# Mutating a minibinder against a Dictyobacter DUF488 protein

Target, a DUF488 domain-containing protein from Dictyobacter (possibly one domain of it): MSDVLATPAGTFLYPIGYAAPGSENLVLSLMYSYPQALLLDVRLRARSRWFPAWNRRALEARWGTRYIHEPRFGNVNYQYPRRPIELADPDAVVPWAASLLQQGYHLLVLCACKDYLRCHRKVVVERIYQRCLEGVHDASNRTD

Starting design, a 71-residue minibinder: GSAIDEIIDEILEFLHDMEPFLEMQIDLNEEYNSLVAGSASSSDTRAENAFYKALLAIVKALKEFLEELKD

Co-folded model of the target and the binder:
């Protein structure tokens, strides 16, 4: 089953966790196949001591303006196994991310975790997707 | 935050970074073992994976302990 979500604008949200085997080749394939794709890093801190190719500086050097680190999507509790997922300030950035999708940009939503179902990136993807759906609903319900 | 809490947070960040690395090593070894099932090589990688799984369990337990130590 695919975790990829297709938006009403025909763009997609593709969740990626770099701890999964094959993630580097997947990102390469998607970024080259879709010139309008952006790598959206939703980690609170865009660094890893164990995965230096996924540090912000490395990703910026490789992808330039096609890489965006947005810590307001980050999980403020990422270090604390007993605490729930809590996004830092998603309301500030969910509309912006949804607008990118509506403008024709695909979003590769990146964090570290292998397991999508337990990762905050699932919460991020779902919120952005719901915002895309609300945009369609609001436009269709507009009255004069 | 105290200085001790800041030190605990740095250790927690190190352990948090370590978890996905260990999980990836386990997954790569399990994939390799499925390809070479029944060979002498598979017993060596199974022993290596037992070590990584034990270490992963220790890392998870240590994270919970350190979280408990913060006030």
């Amino acid at each position: 089953m695919s975790d990829v979500l297709a938006t009403p604008a025909g763009t997609f949200l593709y969740p990626i966790g770099y701890a999964a085997p094959g993630s580097e080749n997947l990102v390469l394939s998607l970024m080259y196949s879709y010139p309008q794709a952006l790598l959206l890093d939703v980690r609170l801190r865009a660094r890893s001591r164990w995965f230096p190719a996924w540090n912000r500086r490395a990703l910026e050097a490789r992808w330039g303006t096609r890489y965006i680190h947005e810590p307001r999507f980050g999980n403020v509790n990422y270090q604390y196994p007993r605490r729930p997922i809590e996004l830092a300030d998603p309301d500030a950035v969910v509309p912006w991310a949804a607008s990118l999708l509506q403008q024709g940009y695909h979003l590769l939503v990146l964090c570290a975790c292998k397991d999508y179902l337990r990762c905050h990136r699932k919460v991020v993807v779902e919120r952005i997707y719901q915002r895309c759906l609300e945009g369609v609903h609001d436009a269709s319900n507009r009255t004069d | 935050g105290s200085a001790i809490d800041e030190i605990i947070d740095e250790i927690l960040e190190f352990l948090h970074d370590m978890e996905p690395f260990l999980e990836m090593q386990i997954d790569l070894n399990e994939e390799y073992n499925s390809l070479v099932a029944g060979s002498a090589s598979s017993s060596d990688t199974r022993a290596e994976n037992a070590f990584y799984k034990a270490l992963l369990a220790i890392v998870k337990a240590l994270k919970e302990f350190l979280e408990e130590l913060k006030d």

The site lies in the target's loops: Y18 to P21, R45 with R47 to F51, Y78 to R83, and A112 to K114. It mixes aromatic rings and prolines with positively charged side chains.

All structures and binding outcomes here are computed, not measured. Each candidate is built on the incumbent, the best design so far, and compared with it. The first incumbent is the starting design, which has no reliable predicted placement on the target.

## M18R and E68Q

M18R adds a positive charge to binder helix 1, and E68Q removes a negative one from helix 2. Neither original residue has dependable contacts. The candidate is a poorer predicted binder. It also lacks a reliable placement, so contacts cannot explain the result.

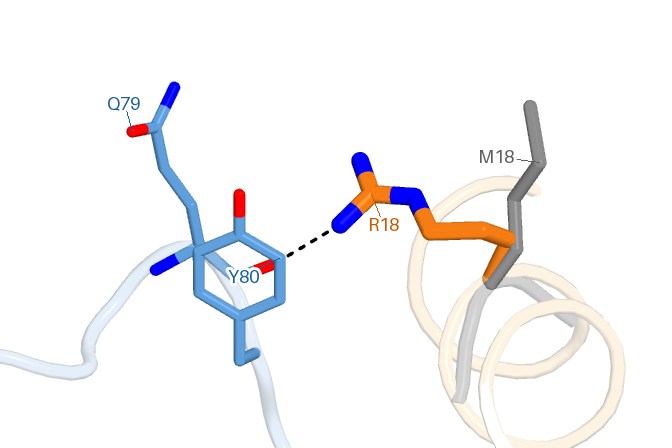
M18R near target Q79 and Y80, with the old binder laid onto the new pose; close-ups show old side chains gray, new ones orange and target residues blue. Only one of the repeated predictions is pictured each time, with dashes for its possible hydrogen bonds; some don't hold up in repeat predictions, and the text doesn't count them.

## D17W and L28I

In helix 1, an acid becomes a large aromatic and a leucine becomes its isomer, both without known target partners. Predicted affinity is lower. The binding mode remains uncertain, and the starting design stays.

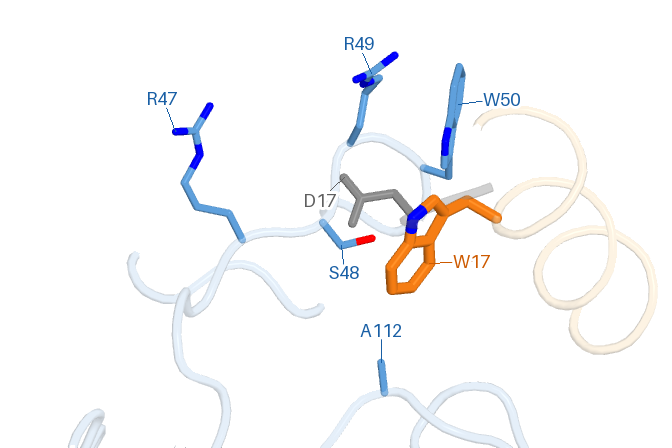
D17W with target R47, S48, R49, W50 and A112.

## M24Y and E68D

M24Y puts a ring on helix 1, and E68D shortens an acid on helix 2, again with no dependable contacts beforehand. This pair comes out ahead in the prediction and becomes the incumbent, now with a defined pose. Y24 rests against target A19, A20, P21 and F51, while D68 forms a salt bridge with target R82. A ring on a nonpolar patch and an acid beside an arginine could both help anchor the binder.

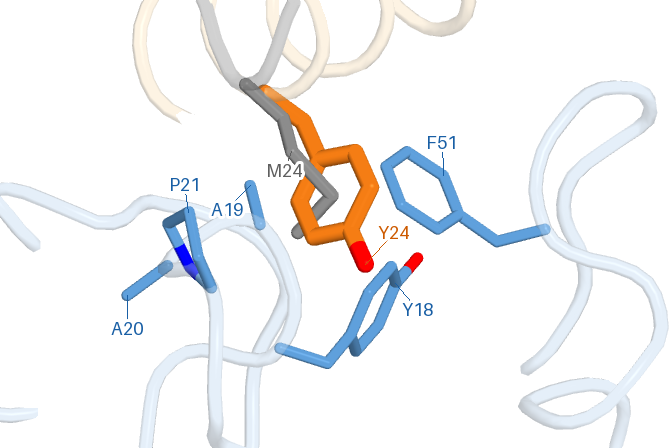
M24Y with target Y18, A19, A20, P21 and F51.

## H16F and E67T

Binder H16 lies against target Y78 and hydrogen-bonds to its backbone. E67 contacts target Y80 and R82, hydrogen-bonds to the R82 backbone and pairs with R83. With phenylalanine and threonine in their places, the modelled interaction gets weaker. The pose becomes uncertain. Losing the acid beside the arginines is a plausible cause, though the mutations are not separated.

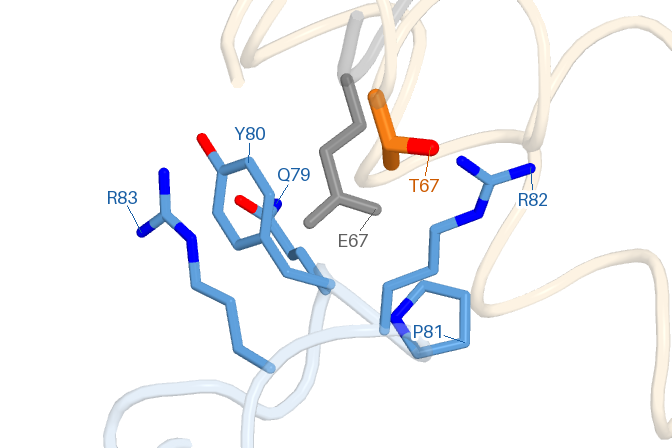
E67T with target Q79, Y80, P81, R82 and R83.

## E13W and E67V

Both mutations replace acids with hydrophobic residues: binder E13 forms salt bridges with target R45 and R47, and E67 with R83. The candidate comes out behind in the prediction. It has no trustworthy placement, probably because neither replacement can complement those arginines.

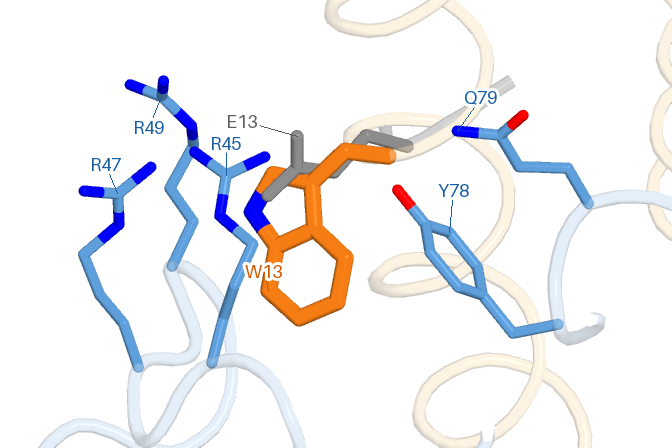
E13W with target R45, R47, R49, Y78 and Q79.

## P20Q and E64V

Binder P20, in helix 1, only grazes target A19 and F51. E64, in helix 2, lies against target R82 and forms a salt bridge with it. Predicted affinity is higher, and both mutations are carried forward. Q20 also reaches lightly toward target A112, C113 and K114, and V64 sits on target P81. Removing a proline may steady the helix, and valine suits the nonpolar P81 ring; either could offset the lost salt bridge.

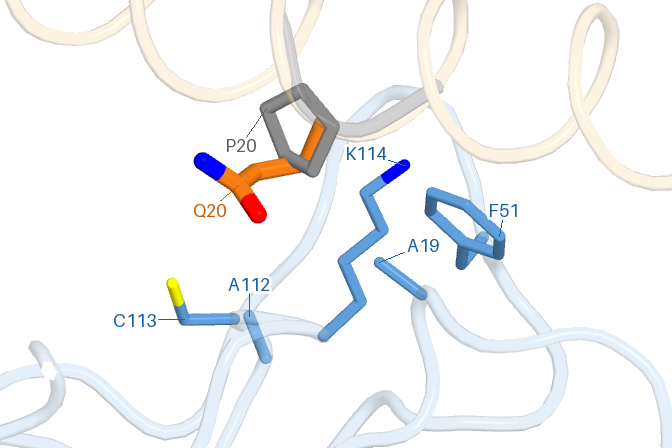
P20Q with target A19, F51, A112, C113 and K114.

## K63N and E67D

These mutations shorten side chains in helix 2. K63 touches target P81, while E67 spans target Y80 to R83, pairing with both arginines. The result is a much poorer predicted binder. N63 still meets P81, but D67 keeps only Y80 and the R83 salt bridge, and binder V64 loses P81. Aspartate seems too short to make glutamate's backbone hydrogen bond to R82.

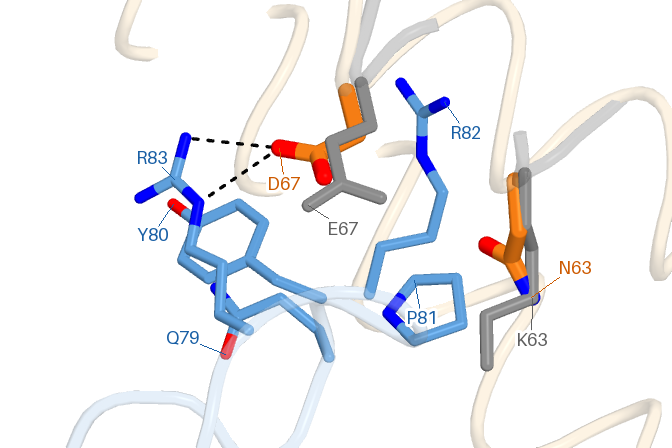
E67D and K63N with target Q79, Y80, P81, R82 and R83.

## F14W and F21A

In helix 1, F14 leans on target R49 and W50, and F21 on target W50 and F51. Enlarging the first and trimming the second leaves predicted affinity about the same, so the incumbent stays. Both replacements keep their partners. Binder E13 and D17 gain contacts with R49, while binder D71 loses its salt bridge to target R83. Position 21 apparently can do without a ring, at least alongside W14.

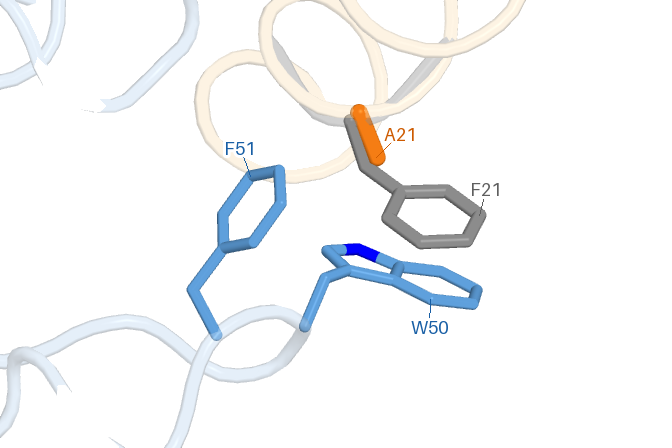
F21A with target W50 and F51.

## F21W and D27Y

Binder F21, against target W50 and F51, grows to tryptophan. D27, which touches target P21 and forms a salt bridge with K114, becomes tyrosine. In the prediction, this candidate falls behind. The new rings keep the same neighbours, but the salt bridge is gone, as is the one between binder D17 and target R49. Lost charge pairing may be responsible, though the extra bulk could also matter.

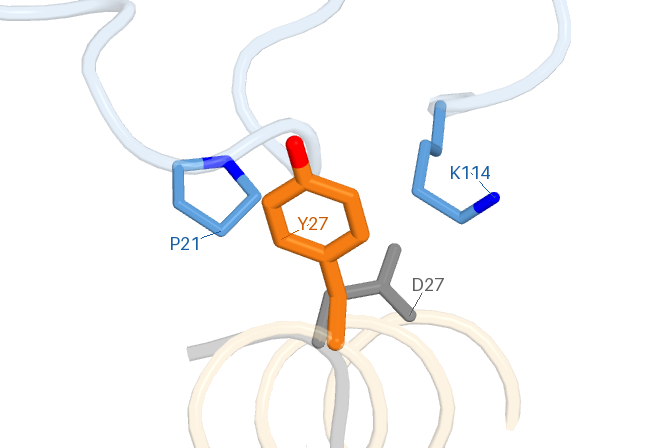
D27Y with target P21 and K114.

## F14K and E23D

F14K replaces the binder ring lying on target R49 and W50, and E23D shortens an acid touching target K114. The modelled interaction gets stronger, making this the incumbent. K14 has no persistent target contact, and D23 stays against K114. Binder D17 trades its R49 salt bridge for hydrogen bonds to target S48 and the R49 backbone, while D71 loses R83. A better seat for D17 in this loop may explain the gain.

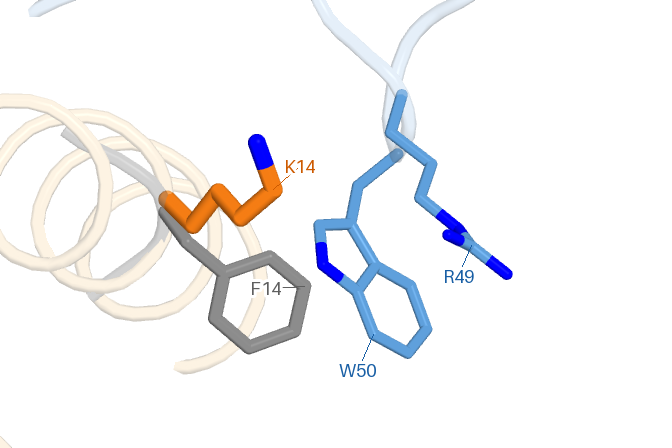
F14K with target R49 and W50.

## L12Y and F21H

Binder L12 nestles against target Q79 and Y80, and F21 against target W50 and F51. With more polar rings at both positions, predicted affinity is far lower. No reliable pose remains. Tyrosine may crowd its site, or histidine may suit the aromatic patch poorly.

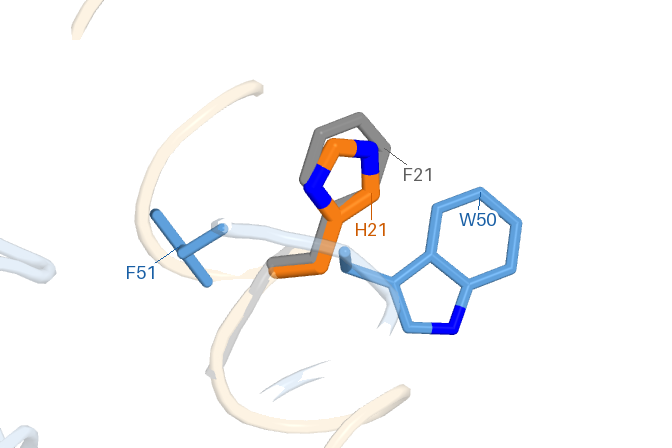
F21H with target W50 and F51, the variant laid onto the earlier design's pose.

## D23K and D68E

D23K reverses the binder's charge next to target K114. D68E lengthens the acid paired with target R82, restoring the starting residue. The pair comes out far behind in the prediction, with its placement unresolved. Repulsion between the lysines is a reasonable suspect, although the longer acid may contribute.

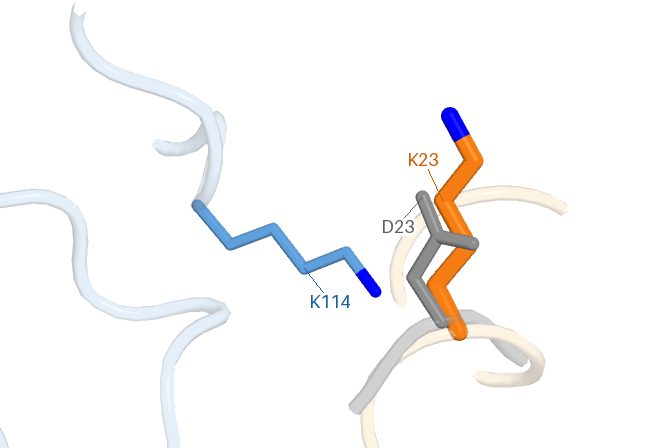
D23K with target K114, the variant laid onto the earlier design's pose.

## H16P and K63S

Binder H16 touches target Y78 and Q79 and hydrogen-bonds to the Y78 backbone; K63 rests on target P81. Substituting proline and serine makes the modelled interaction much weaker. The pose is no longer dependable. Proline probably disturbs helix 1, and serine offers little surface to P81.

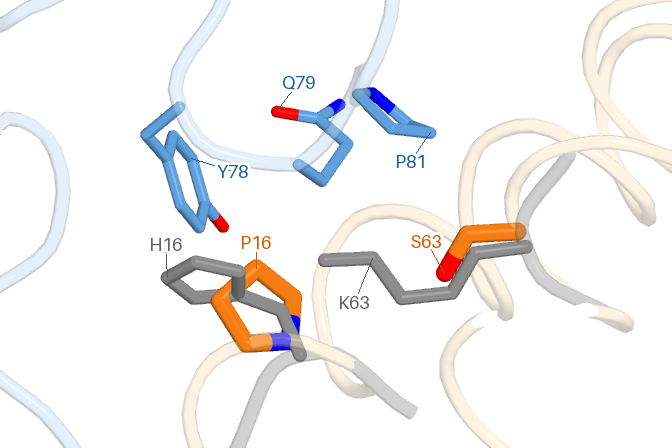
H16P and K63S with target Y78, Q79 and P81, the variant laid onto the earlier design's pose.

## E13D and L28K

E13D shortens the binder acid paired with target R45 and R47, and L28K replaces a leucine lying on target P21. The candidate is roughly level in the prediction, and the incumbent stays. D13 keeps both salt bridges, adds one to target R49 and hydrogen-bonds to target Y78. However, K28 only brushes P21, and binder D17 loses its hydrogen bonds to target S48 and the W50 backbone. Gains and losses may cancel.

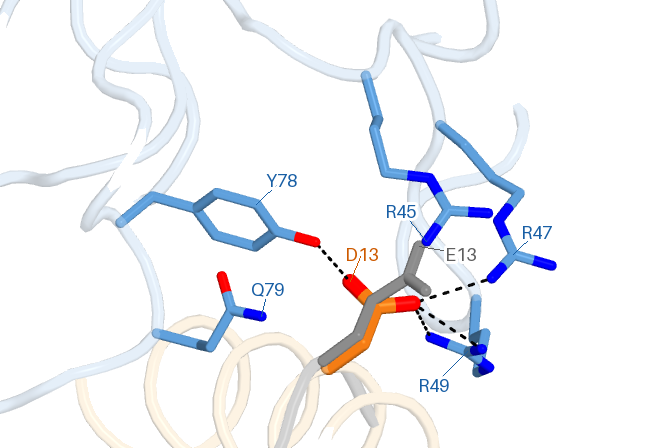
E13D with target R45, R47, R49, Y78 and Q79.

## D9A and E67T

Binder D9 hydrogen-bonds to target Y80, and E67 engages target Y80 through R83. Swapping them for alanine and threonine gives a far poorer predicted binder. Its position on the target is uncertain, plausibly because both helices lose polar links to the same loop.

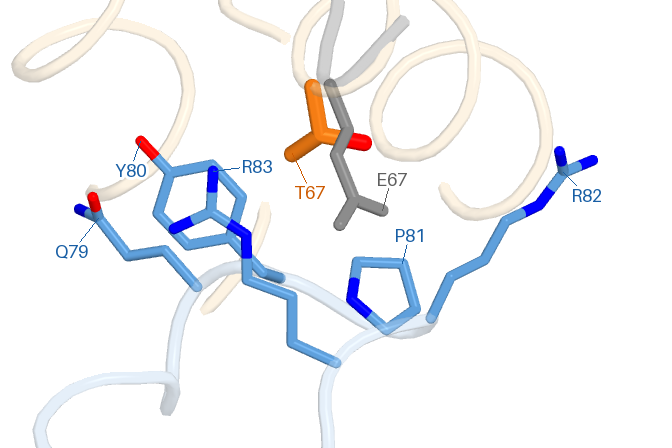
E67T with target Q79, Y80, P81, R82 and R83.

## F21Y and E67D

F21Y adds a hydroxyl to the binder ring against target W50 and F51. E67D shortens the acid that contacts target Y80 through R83. Predicted affinity is much lower. Y21 keeps its partners and D67 still pairs with R83, but D67 again misses R82, and binder D17 loses its hydrogen bond to the W50 backbone. The repeat suggests that length matters at 67 as well as charge.

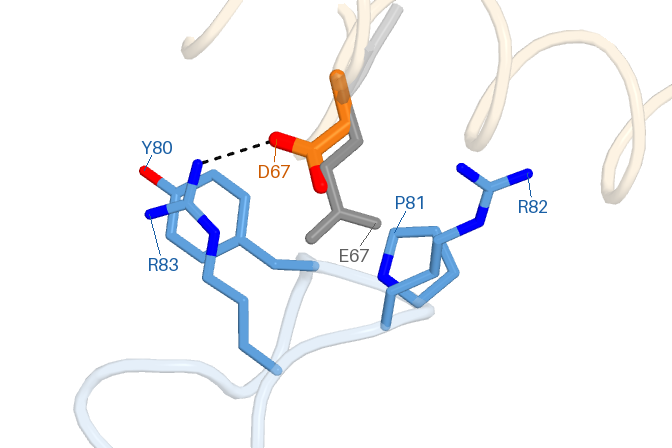
E67D with target Y80, P81, R82 and R83.

## H16F and K63M

Binder H16, bonded to the target Y78 backbone and touching Q79, becomes phenylalanine. K63, on target P81, becomes methionine. This is a better predicted binder and takes over as incumbent. F16 gives up the hydrogen bond but contacts target Y78, Q79 and C113. M63 covers Q79 and P81, and binder Q20 settles against C113. Broader nonpolar contact is the likely benefit. The result also suggests that E67T drove the earlier setback with H16F, although the background has changed.

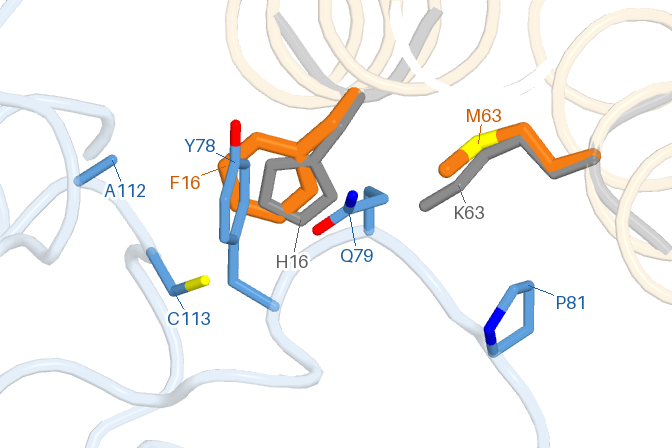
H16F and K63M with target Y78, Q79, P81, A112 and C113.

## M18R and D23N

Binder M18 makes only glancing contact with target W50, and D23 lies against target K114. With arginine and asparagine there, the modelled interaction is far weaker. No dependable pose emerges. Both mutations make the binder more positive, which probably suits this basic site poorly.

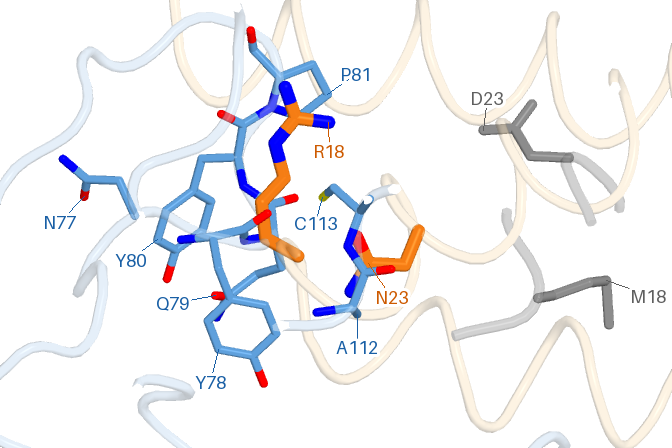
D23N and M18R with target N77 to P81, A112 and C113, the variant laid onto the earlier design's pose.

## The final design

The best design overall is the H16F and K63M candidate: GSAIDEIIDEILEKLFDMEQFLDYQIDLNEEYNSLVAGSASSSDTRAENAFYKALLAIVKALMVFLEDLKD

It carries F14K, H16F, P20Q, E23D, M24Y, K63M, E64V and E68D. It is a far better predicted binder than the start, with a confidently modelled interface.

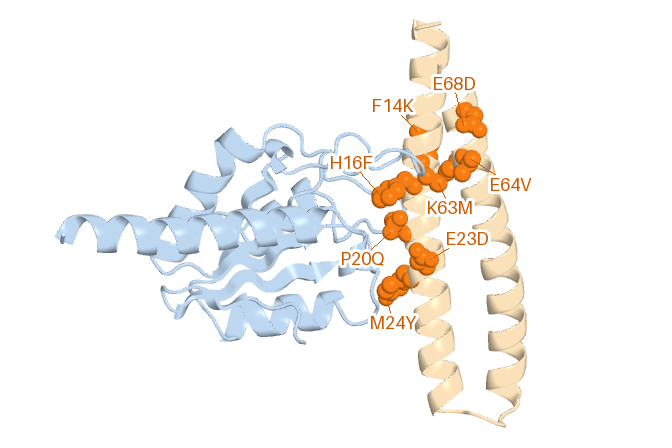
The final complex, with the target pale blue, the binder pale orange and side chains that differ from the start as orange spheres.

## What the target wants

Mutations came in pairs, so single-position preferences are inferences. The predictions favor acids facing the target's basic residues. The clearest case is glutamate at binder position 67, which reaches the target R82 backbone and R83; every candidate replacing it falls behind. They also favor either acid at 13 for target R47, and aspartates at 23 and 27 for K114 and at 68 for R82. Binder D9 hydrogen-bonds to target Y80, and D17 to the S48 to W50 loop.

Nonpolar contacts carry the rest: binder Y24 on target A19 to P21 and F51, F16 on Y78, Q79 and C113, L12 on Q79 and Y80, and M63 and V64 on P81. Binder Q20 adds contact with target C113. Position 21 faces target W50 and F51 and accepts phenylalanine or, in one pairing, alanine. Position 14 needs no ring.

The predictions argue against shortening or neutralizing binder E67, removing the acids near target K114, placing arginine at 18 or proline at 16, and using larger or more polar rings at 21.